Nanobody substitutions against a molybdopterin synthase catalytic subunit

The site on this target, the molybdopterin synthase catalytic subunit from Opitutae, mixes exposed aromatic rings with acidic and basic side chains across helices, strands and loops. A binder must cover the greasy patches without stranding the charges beside them. Every structure here is a model, and each change in binding is calculated from the modelled interface, not measured.

Target sequence: MFLLTEQPIQPPLLKQSLLHHDCGGFASFEGWVRDWNEGRRVQSLLYESFEELALKEGEKVIEEARKRFPIRDVKAVHRTGHLELGEITIWIGVASRHREEAFMACRYAIDAIKARLPIWKKEFYLNGETAWVGCSHCSKLKQKNEATCTQ

Starting nanobody: QVQLVESGGGVVQAGGSLRLSCAASGSSVIPLAVAWYRQAPGNVRRLVAAITFPAGITNYEDSVRGRFTISRDNAENTVSLQMNSLKPEDTAIYYCNVRYPSDSRPGQQESWGQGTQVTVSS

Modelled complex:
């Protein structure tokens, strides 16, 4: 299951919904709004999406995880709208019989979601400037990654 | 106001090809995504293919995957849909849809073209 929400993500409820008595493994990931990104001080974020596409592609990622790994259940939720520092941007949870497949499926899902879903963030910086940020988005502040602005 | 113009529709025999184009005018703002939708008679409008900016990530409806290719020409400010191995089920009006960042075009984050007819005869 993949969902988008403008409401604060509630990990305890999501984790509880993934409890299966035949599972001994559970892995989760949550992304947080940080006060730093690529050389700039961040105050807050705005997430926008192409909702129809994001939901379709998100469900494909979920189905791929189920097919590639012997897992019992997987859920992912991405927050949209305005977020403050420390708020949860994305939550992923995986339940499986054993720990290894839970870790592998959780990693697969987060990497695929970040690479493939049409979800964009607008960063609001301390100096009052703003910028839209994407997967191969140009950034004059990128110094450590080999990804560079190609125009 | 952004104006979208679709072109390239027409009548083709099953197994044939068509190339649709969508051109935007009236804006210098780079869109977040461009999508093609289609609507067959008596049906709802459905997503066919989309491409995102700047990353160029593509997405396709399962029924067209491997047959249709969405691509962009930055020099021409156009997005094209190459449609190969056409089937009678592909008969529809095809619409271009463009999405912009919410802060760049207040009240106009989404724009639609007028549509172009594609008819695939058996």

Numbering runs sequentially along each chain, not by an antibody scheme. All substitutions are in the nanobody, and target residues are labelled as such. Each mutant is compared with the parent sequence, the best design up to that point.

1. Proline in place of Ala50, in CDR2, makes predicted binding much weaker. Alanine rests against target Leu53, while the mutant has no reliable placement. Proline lacks an amide hydrogen and restricts the backbone, which may disturb the start of this loop.

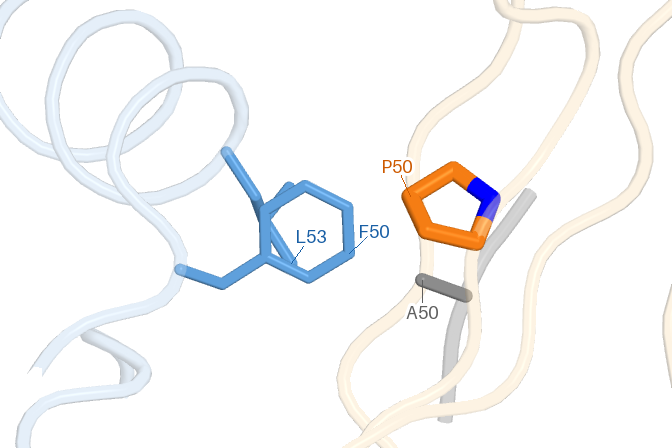
Proline in place of Ala50 near target Phe50 and Leu53, with the old side chain gray, the new one orange and target residues blue. Here and below, any dashes link polar atoms that lie close in one sampled model; the text follows the consensus of the predictions, so the two can differ.

2. Methionine in place of Ala33, in CDR1, is strongly disfavored by the calculation. The alanine methyl meets target Phe50, and the mutant cannot be positioned with confidence. There may be too little room for a longer side chain.

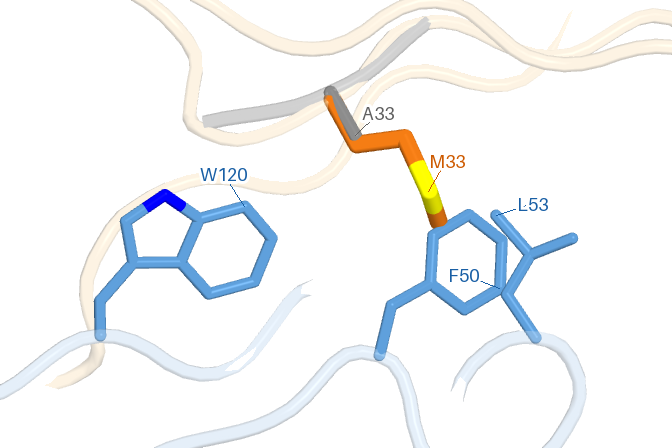
Methionine in place of Ala33, overlaid on the parent's pose, with target Phe50, Leu53 and Trp120.

3. With aspartate in place of Leu32, in CDR1, the modelled interaction gets much weaker. Leucine lies against target Trp120, and no dependable arrangement emerges without it. A carboxylate is costly to strip of water and probably a poor cover for the indole.

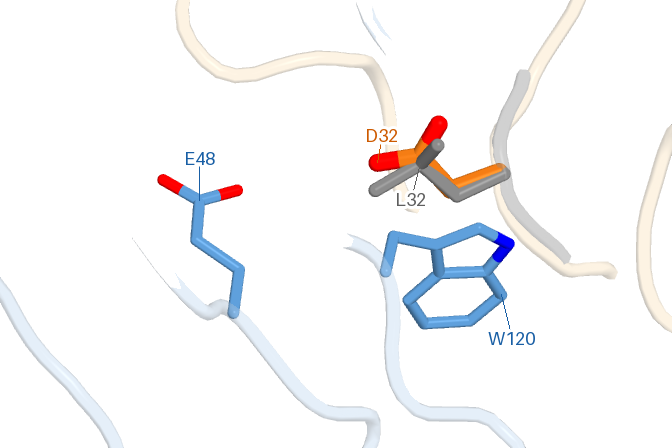
Aspartate in place of Leu32, overlaid on the parent's pose, with target Glu48 and Trp120.

4. Proline in place of Asn59, in CDR2, is predicted to destabilize the complex. Both residues contact target Leu53, but proline cannot reproduce the asparagine's hydrogen bond to target Glu57, and the nanobody moves. The lost bond and the constrained backbone could both contribute.

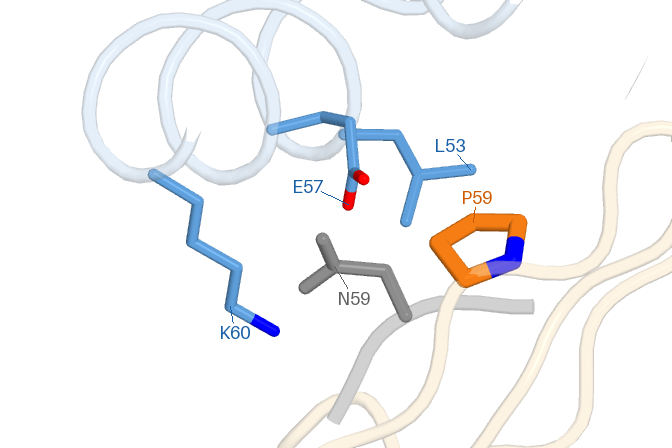
Proline in place of Asn59, with target Leu53, Glu57 and Lys60.

5. Predicted binding is far weaker with asparagine in place of Pro101, in CDR3. The proline ring sits against target Trp132, whereas the mutant's placement is uncertain. A polar amide likely suits that aromatic surface less well than hydrocarbon does.

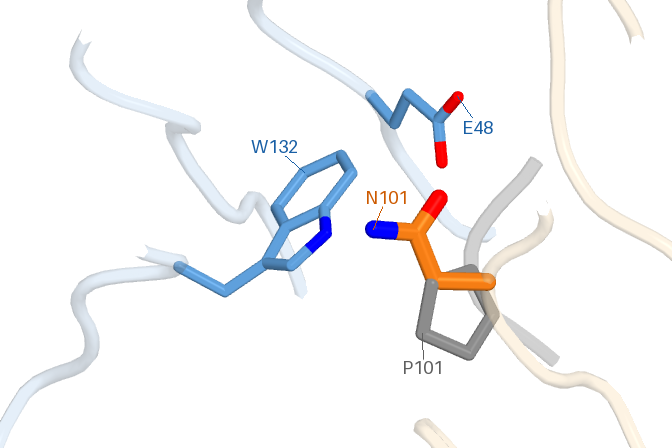
Asparagine in place of Pro101, overlaid on the parent's pose, with target Glu48 and Trp132.

6. Lysine in place of Ala55, in CDR2, makes the modelled interaction stronger. Alanine only grazes target Ser136, and lysine brushes target Ala115 and Cys149. Such faint contacts do not explain the gain. Lys55 joins the parent sequence.

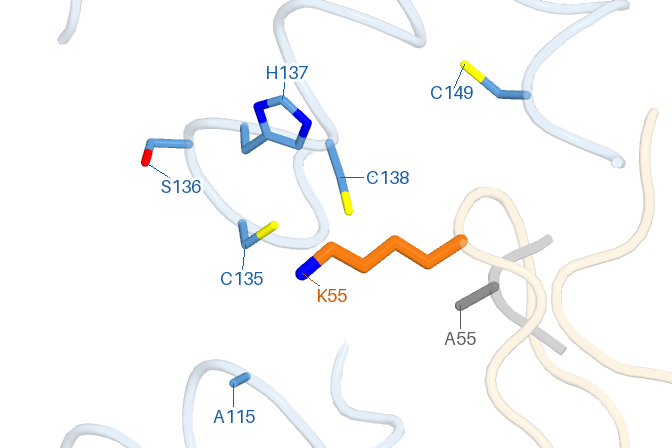
Lysine in place of Ala55, with target residues including Ala115, Ser136 and Cys149.

7. Tyrosine in place of Phe53 and asparagine in place of Pro54, both in CDR2, with tyrosine in place of Asp103 in CDR3, are heavily disfavored by the calculation. In the parent, the Phe53 backbone hydrogen-bonds to target Trp120, and Pro54 meets target Cys138 and Cys149. Asp103 forms a salt bridge with target Lys122, which neutral tyrosine cannot do, and both touches and hydrogen-bonds to target Trp132. The mutant yields no trustworthy complex, and the loss cannot be assigned to one substitution.

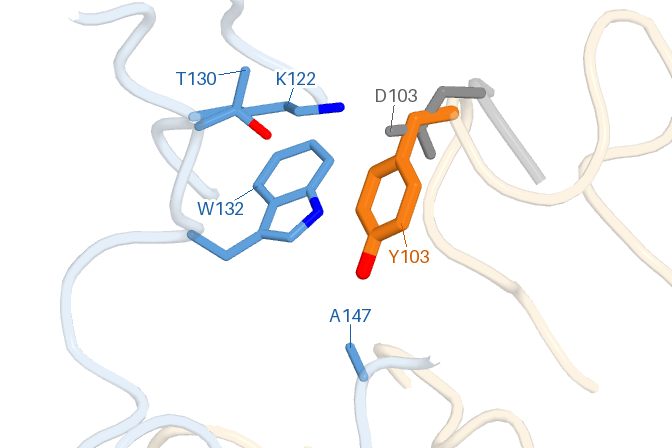
Tyrosine in place of Asp103, with target residues including Lys122 and Trp132.

8. Asparagine in place of Ser102, in CDR3, is predicted to destabilize the complex greatly. Serine hydrogen-bonds to target Glu48, while asparagine only skims target Lys122 and Trp132. The nanobody repositions, bringing Thr52 against target Pro118 and breaking the hydrogen bond from Asp103 to target Trp132. The larger amide apparently cannot take over the hydroxyl's role.

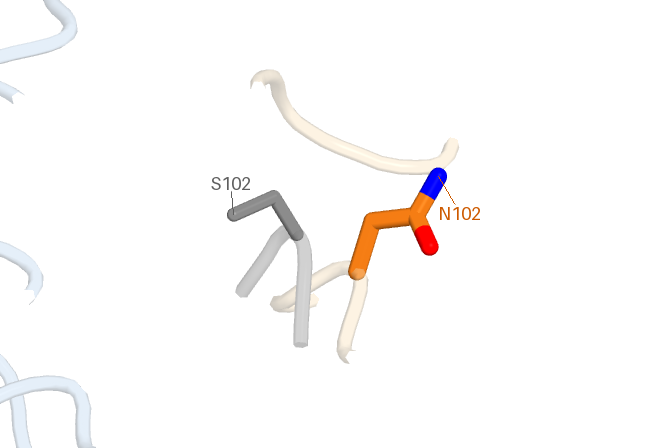
Asparagine in place of Ser102, with the parent overlaid on the new pose and no target residue near enough to draw.

9. With histidine in place of Arg99, in CDR3, predicted binding is stronger. Both side chains lie against target Phe50, and Asn59 gains a packing contact with target Glu57. A compact, mostly neutral ring may suit the phenyl group better than a long cation, though the contacts change little. His99 is carried forward.

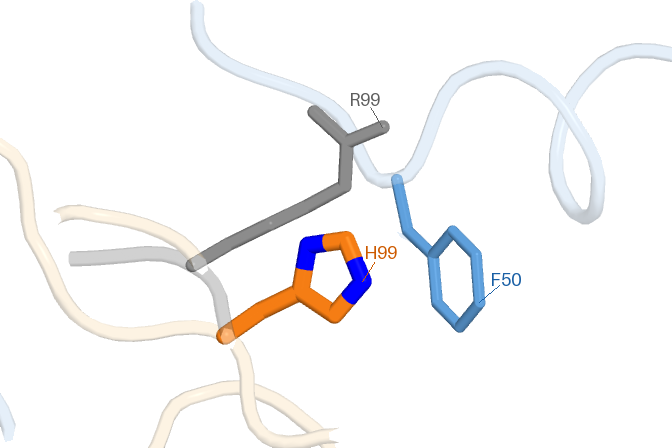
Histidine in place of Arg99, with target Phe50.

10. The modelled interaction gets weaker with glutamate in place of Pro54. Proline touches target Cys135; glutamate keeps that contact, adds target Gly134, and hydrogen-bonds to the side chain and backbone of target Ser136. Ala50 closes on target Leu53, and Asn59 trades packing for a hydrogen bond at target Glu57. However, Phe53 loses its backbone hydrogen bond to target Trp120, and in this setting the new bonds seem not to repay that rearrangement.

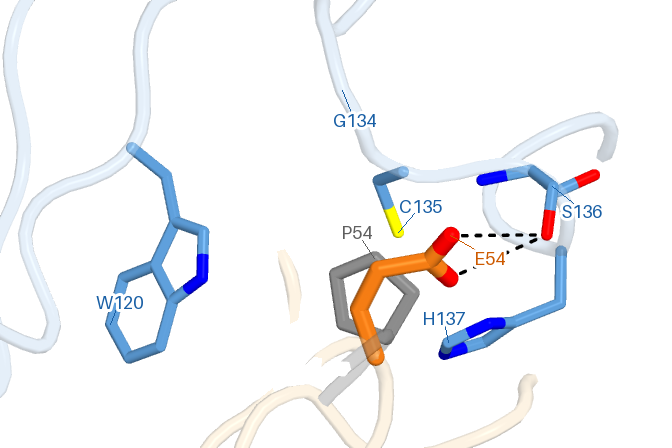
Glutamate in place of Pro54, with target Trp120 and the loop from Gly134 to Ser136.

11. Proline in place of Ala50, now in the parent with Lys55 and His99, again makes predicted binding much weaker. Alanine here is only lightly in touch with target Phe50 and Leu53. Proline presses closer to that leucine, and Asn59 switches from packing to hydrogen bonding at target Glu57. These contacts do not account for the loss, leaving backbone strain a plausible cause.

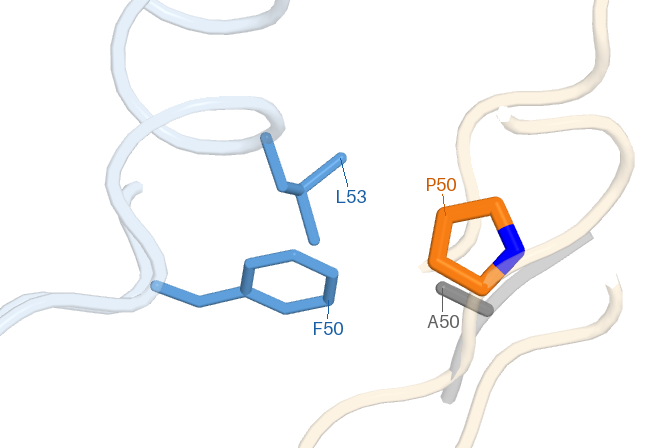
Proline in place of Ala50, with target Phe50 and Leu53.

12. The calculation strongly disfavors asparagine in place of Thr52, in CDR2. Threonine sits loosely near target Leu53, Pro118 and Trp120; asparagine contacts the last two more closely and hydrogen-bonds to the tryptophan. Ala33 also reaches target Trp120, and Asn59 hydrogen-bonds to target Glu57. The added contacts leave the result unexplained, although burying an amide in a greasy patch may be expensive.

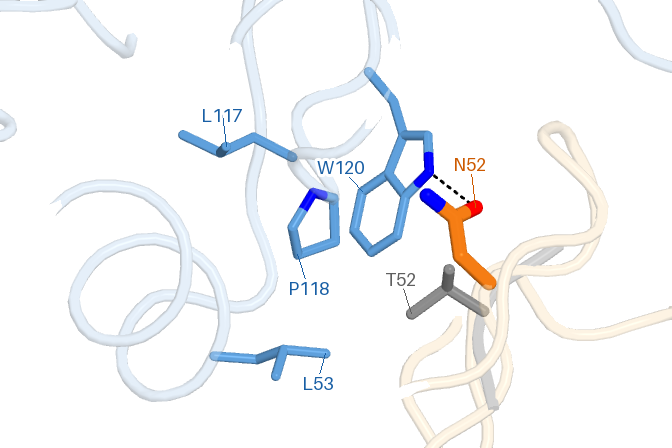
Asparagine in place of Thr52, with target residues including Leu53, Pro118 and Trp120.

13. Valine in place of Ala33 is predicted to destabilize the complex severely. It adds target Trp120 to alanine's contact with target Phe50, but the nanobody is displaced and Ala35 leaves that phenylalanine. Ile30 reaches target Cys149, and Asn59 exchanges packing for a hydrogen bond at target Glu57. As with methionine, extra bulk seems to prevent a close fit.

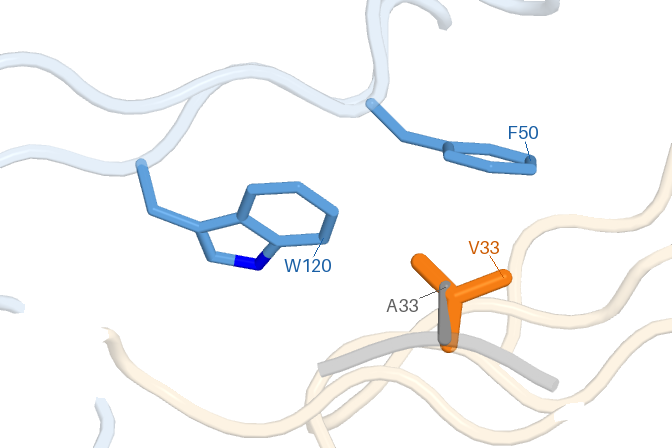
Valine in place of Ala33, with target Phe50 and Trp120.

14. Arginine in place of Pro54 leaves the modelled interaction far weaker. Contact moves from target Cys135 to Gly134, and the nanobody resettles with Ala33, Leu47 and Ala50 against target Trp120, Lys56 and Leu53, respectively. Like glutamate, arginine costs the backbone bond from Phe53 to target Trp120. It makes no compensating bonds to target Ser136, which may explain the larger penalty.

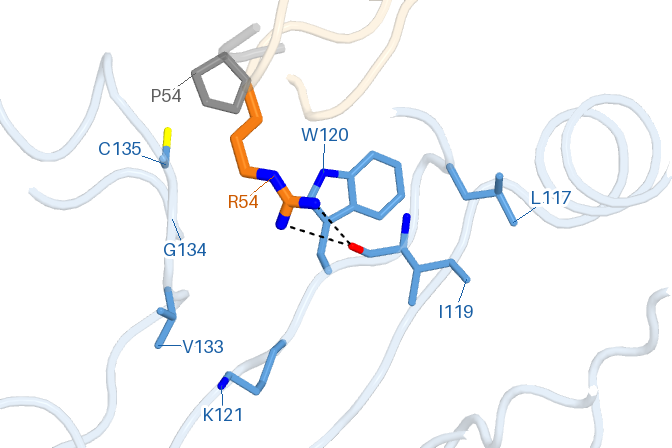
Arginine in place of Pro54, with target residues including Trp120, Gly134 and Cys135.

15. With valine in place of Ile30 and tyrosine in place of Ala33 in CDR1, plus leucine in place of Pro101, predicted binding is much weaker. The parent's Ile30 contacts target His137, Ala33 meets target Phe50, and Pro101 touches target Trp132 and Cys138. The mutant has no credible docking arrangement. Tyrosine is a suspect, given the other enlargements of Ala33, but its effect is not isolated.

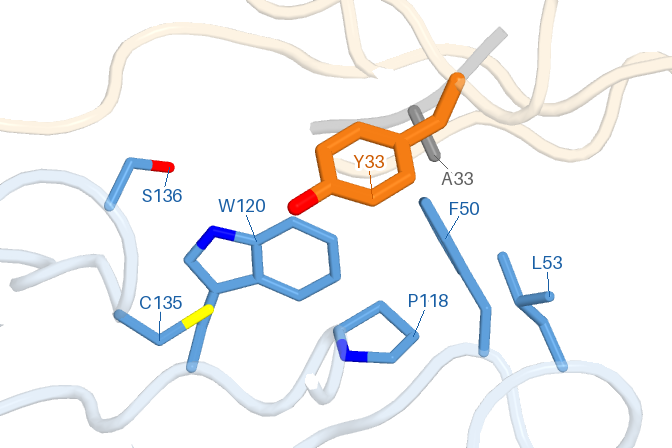
Tyrosine in place of Ala33, with target residues including Phe50, Leu53 and Trp120.

16. Glutamate in place of Pro54, together with valine in place of both Pro101 and Gln108 in CDR3, is predicted to stabilize the complex. Glu54 extends proline's contact with target Cys135 along Gly134 to Ser136, hydrogen-bonding to that serine's side chain and backbone. Val101 keeps target Trp132 and exchanges target Cys138 for Leu141. Where Gln108 had no steady partner, Val108 lies against target Glu48, Trp120 and Trp132, and its backbone hydrogen-bonds to the glutamate.

As the nanobody reorients, Ile30 gains target Cys138 and Leu141, and Ala33 gains target Trp120. Lost are the backbone bonds from Phe53 to target Trp120 and from Ser102 to target Glu48, along with Asn59's packing against target Glu57. Since Glu54 alone is disfavored in the same parent, the gain appears to need one or both valines, perhaps for their coverage of the tryptophans. All three substitutions enter the parent sequence.

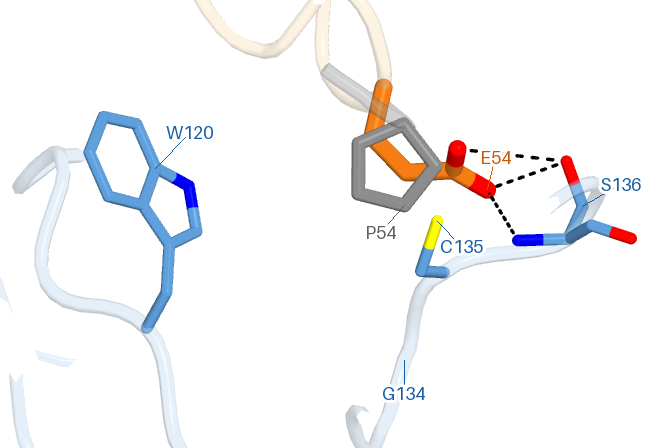
Glutamate in place of Pro54, with target Trp120, Gly134, Cys135 and Ser136.

17. Isoleucine in place of Leu32, lysine in place of Glu54 and threonine in place of Asn59 make the modelled interaction much weaker. They alter, in turn, the contact with target Trp120, the hydrogen bonds to target Ser136, and the contacts with target Leu53 and Glu57. Lysine cannot accept hydrogen bonds as glutamate does, but the mutant's placement is unreliable and the individual effects cannot be separated.

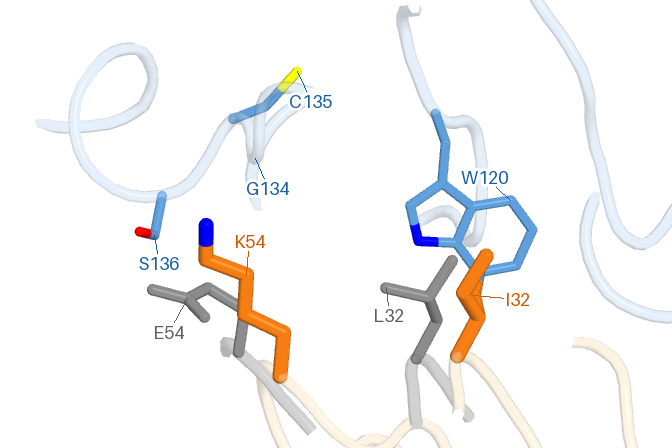
Lysine in place of Glu54 and isoleucine in place of Leu32, with target Trp120 and Gly134 to Ser136.

18. Aspartate in place of Ser28, in CDR1, leaves predicted binding essentially unchanged. Serine has no lasting target contact and aspartate merely grazes target Leu141, so the charge probably stays in water. The parent sequence keeps Ser28.

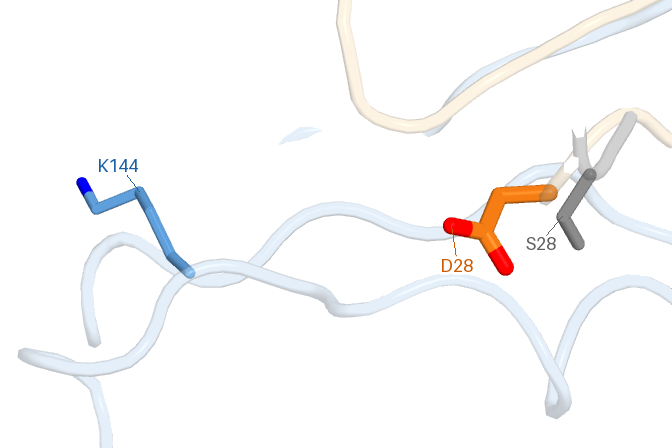
Aspartate in place of Ser28, with target Lys144.

The best design is mutant 16, carrying Glu54, Lys55, His99, Val101 and Val108. Its interface is confidently modelled, and its predicted binding is far stronger than the starting nanobody's.

Final nanobody: QVQLVESGGGVVQAGGSLRLSCAASGSSVIPLAVAWYRQAPGNVRRLVAAITFEKGITNYEDSVRGRFTISRDNAENTVSLQMNSLKPEDTAIYYCNVHYVSDSRPGVQESWGQGTQVTVSS

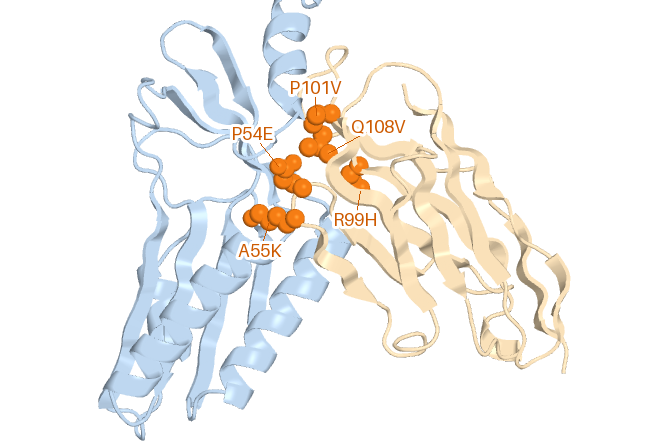
The final complex, with the target pale blue, the nanobody pale orange and side chains that differ from the start as orange spheres.

The predictions favor close, largely nonpolar coverage of this target's aromatic residues. Binder Ala35, Tyr37 and His99 meet target Phe50, while Leu32, Ala33, His99 and Val108 cover target Trp120. Val101 and Val108 cover target Trp132, and Ile30 and Val101 meet target Leu141. Around this core, the favored design supplies hydrogen bonds: Tyr37 to target Glu52, Asn59 to target Glu57, Lys55 to the backbone of target Lys114, and the Val108 backbone to target Glu48. Glu54 adds its bonds to target Ser136, but is favored only in company with the CDR3 valines.

On the binder, the calculations argue against anything larger than alanine at 33, proline at 50 or 59, aspartate at 32, arginine at 54, and asparagine at 52, 101 or 102. Added contacts alone do not ensure stronger predicted binding, so each side chain is best judged by how well the rest of the interface still fits.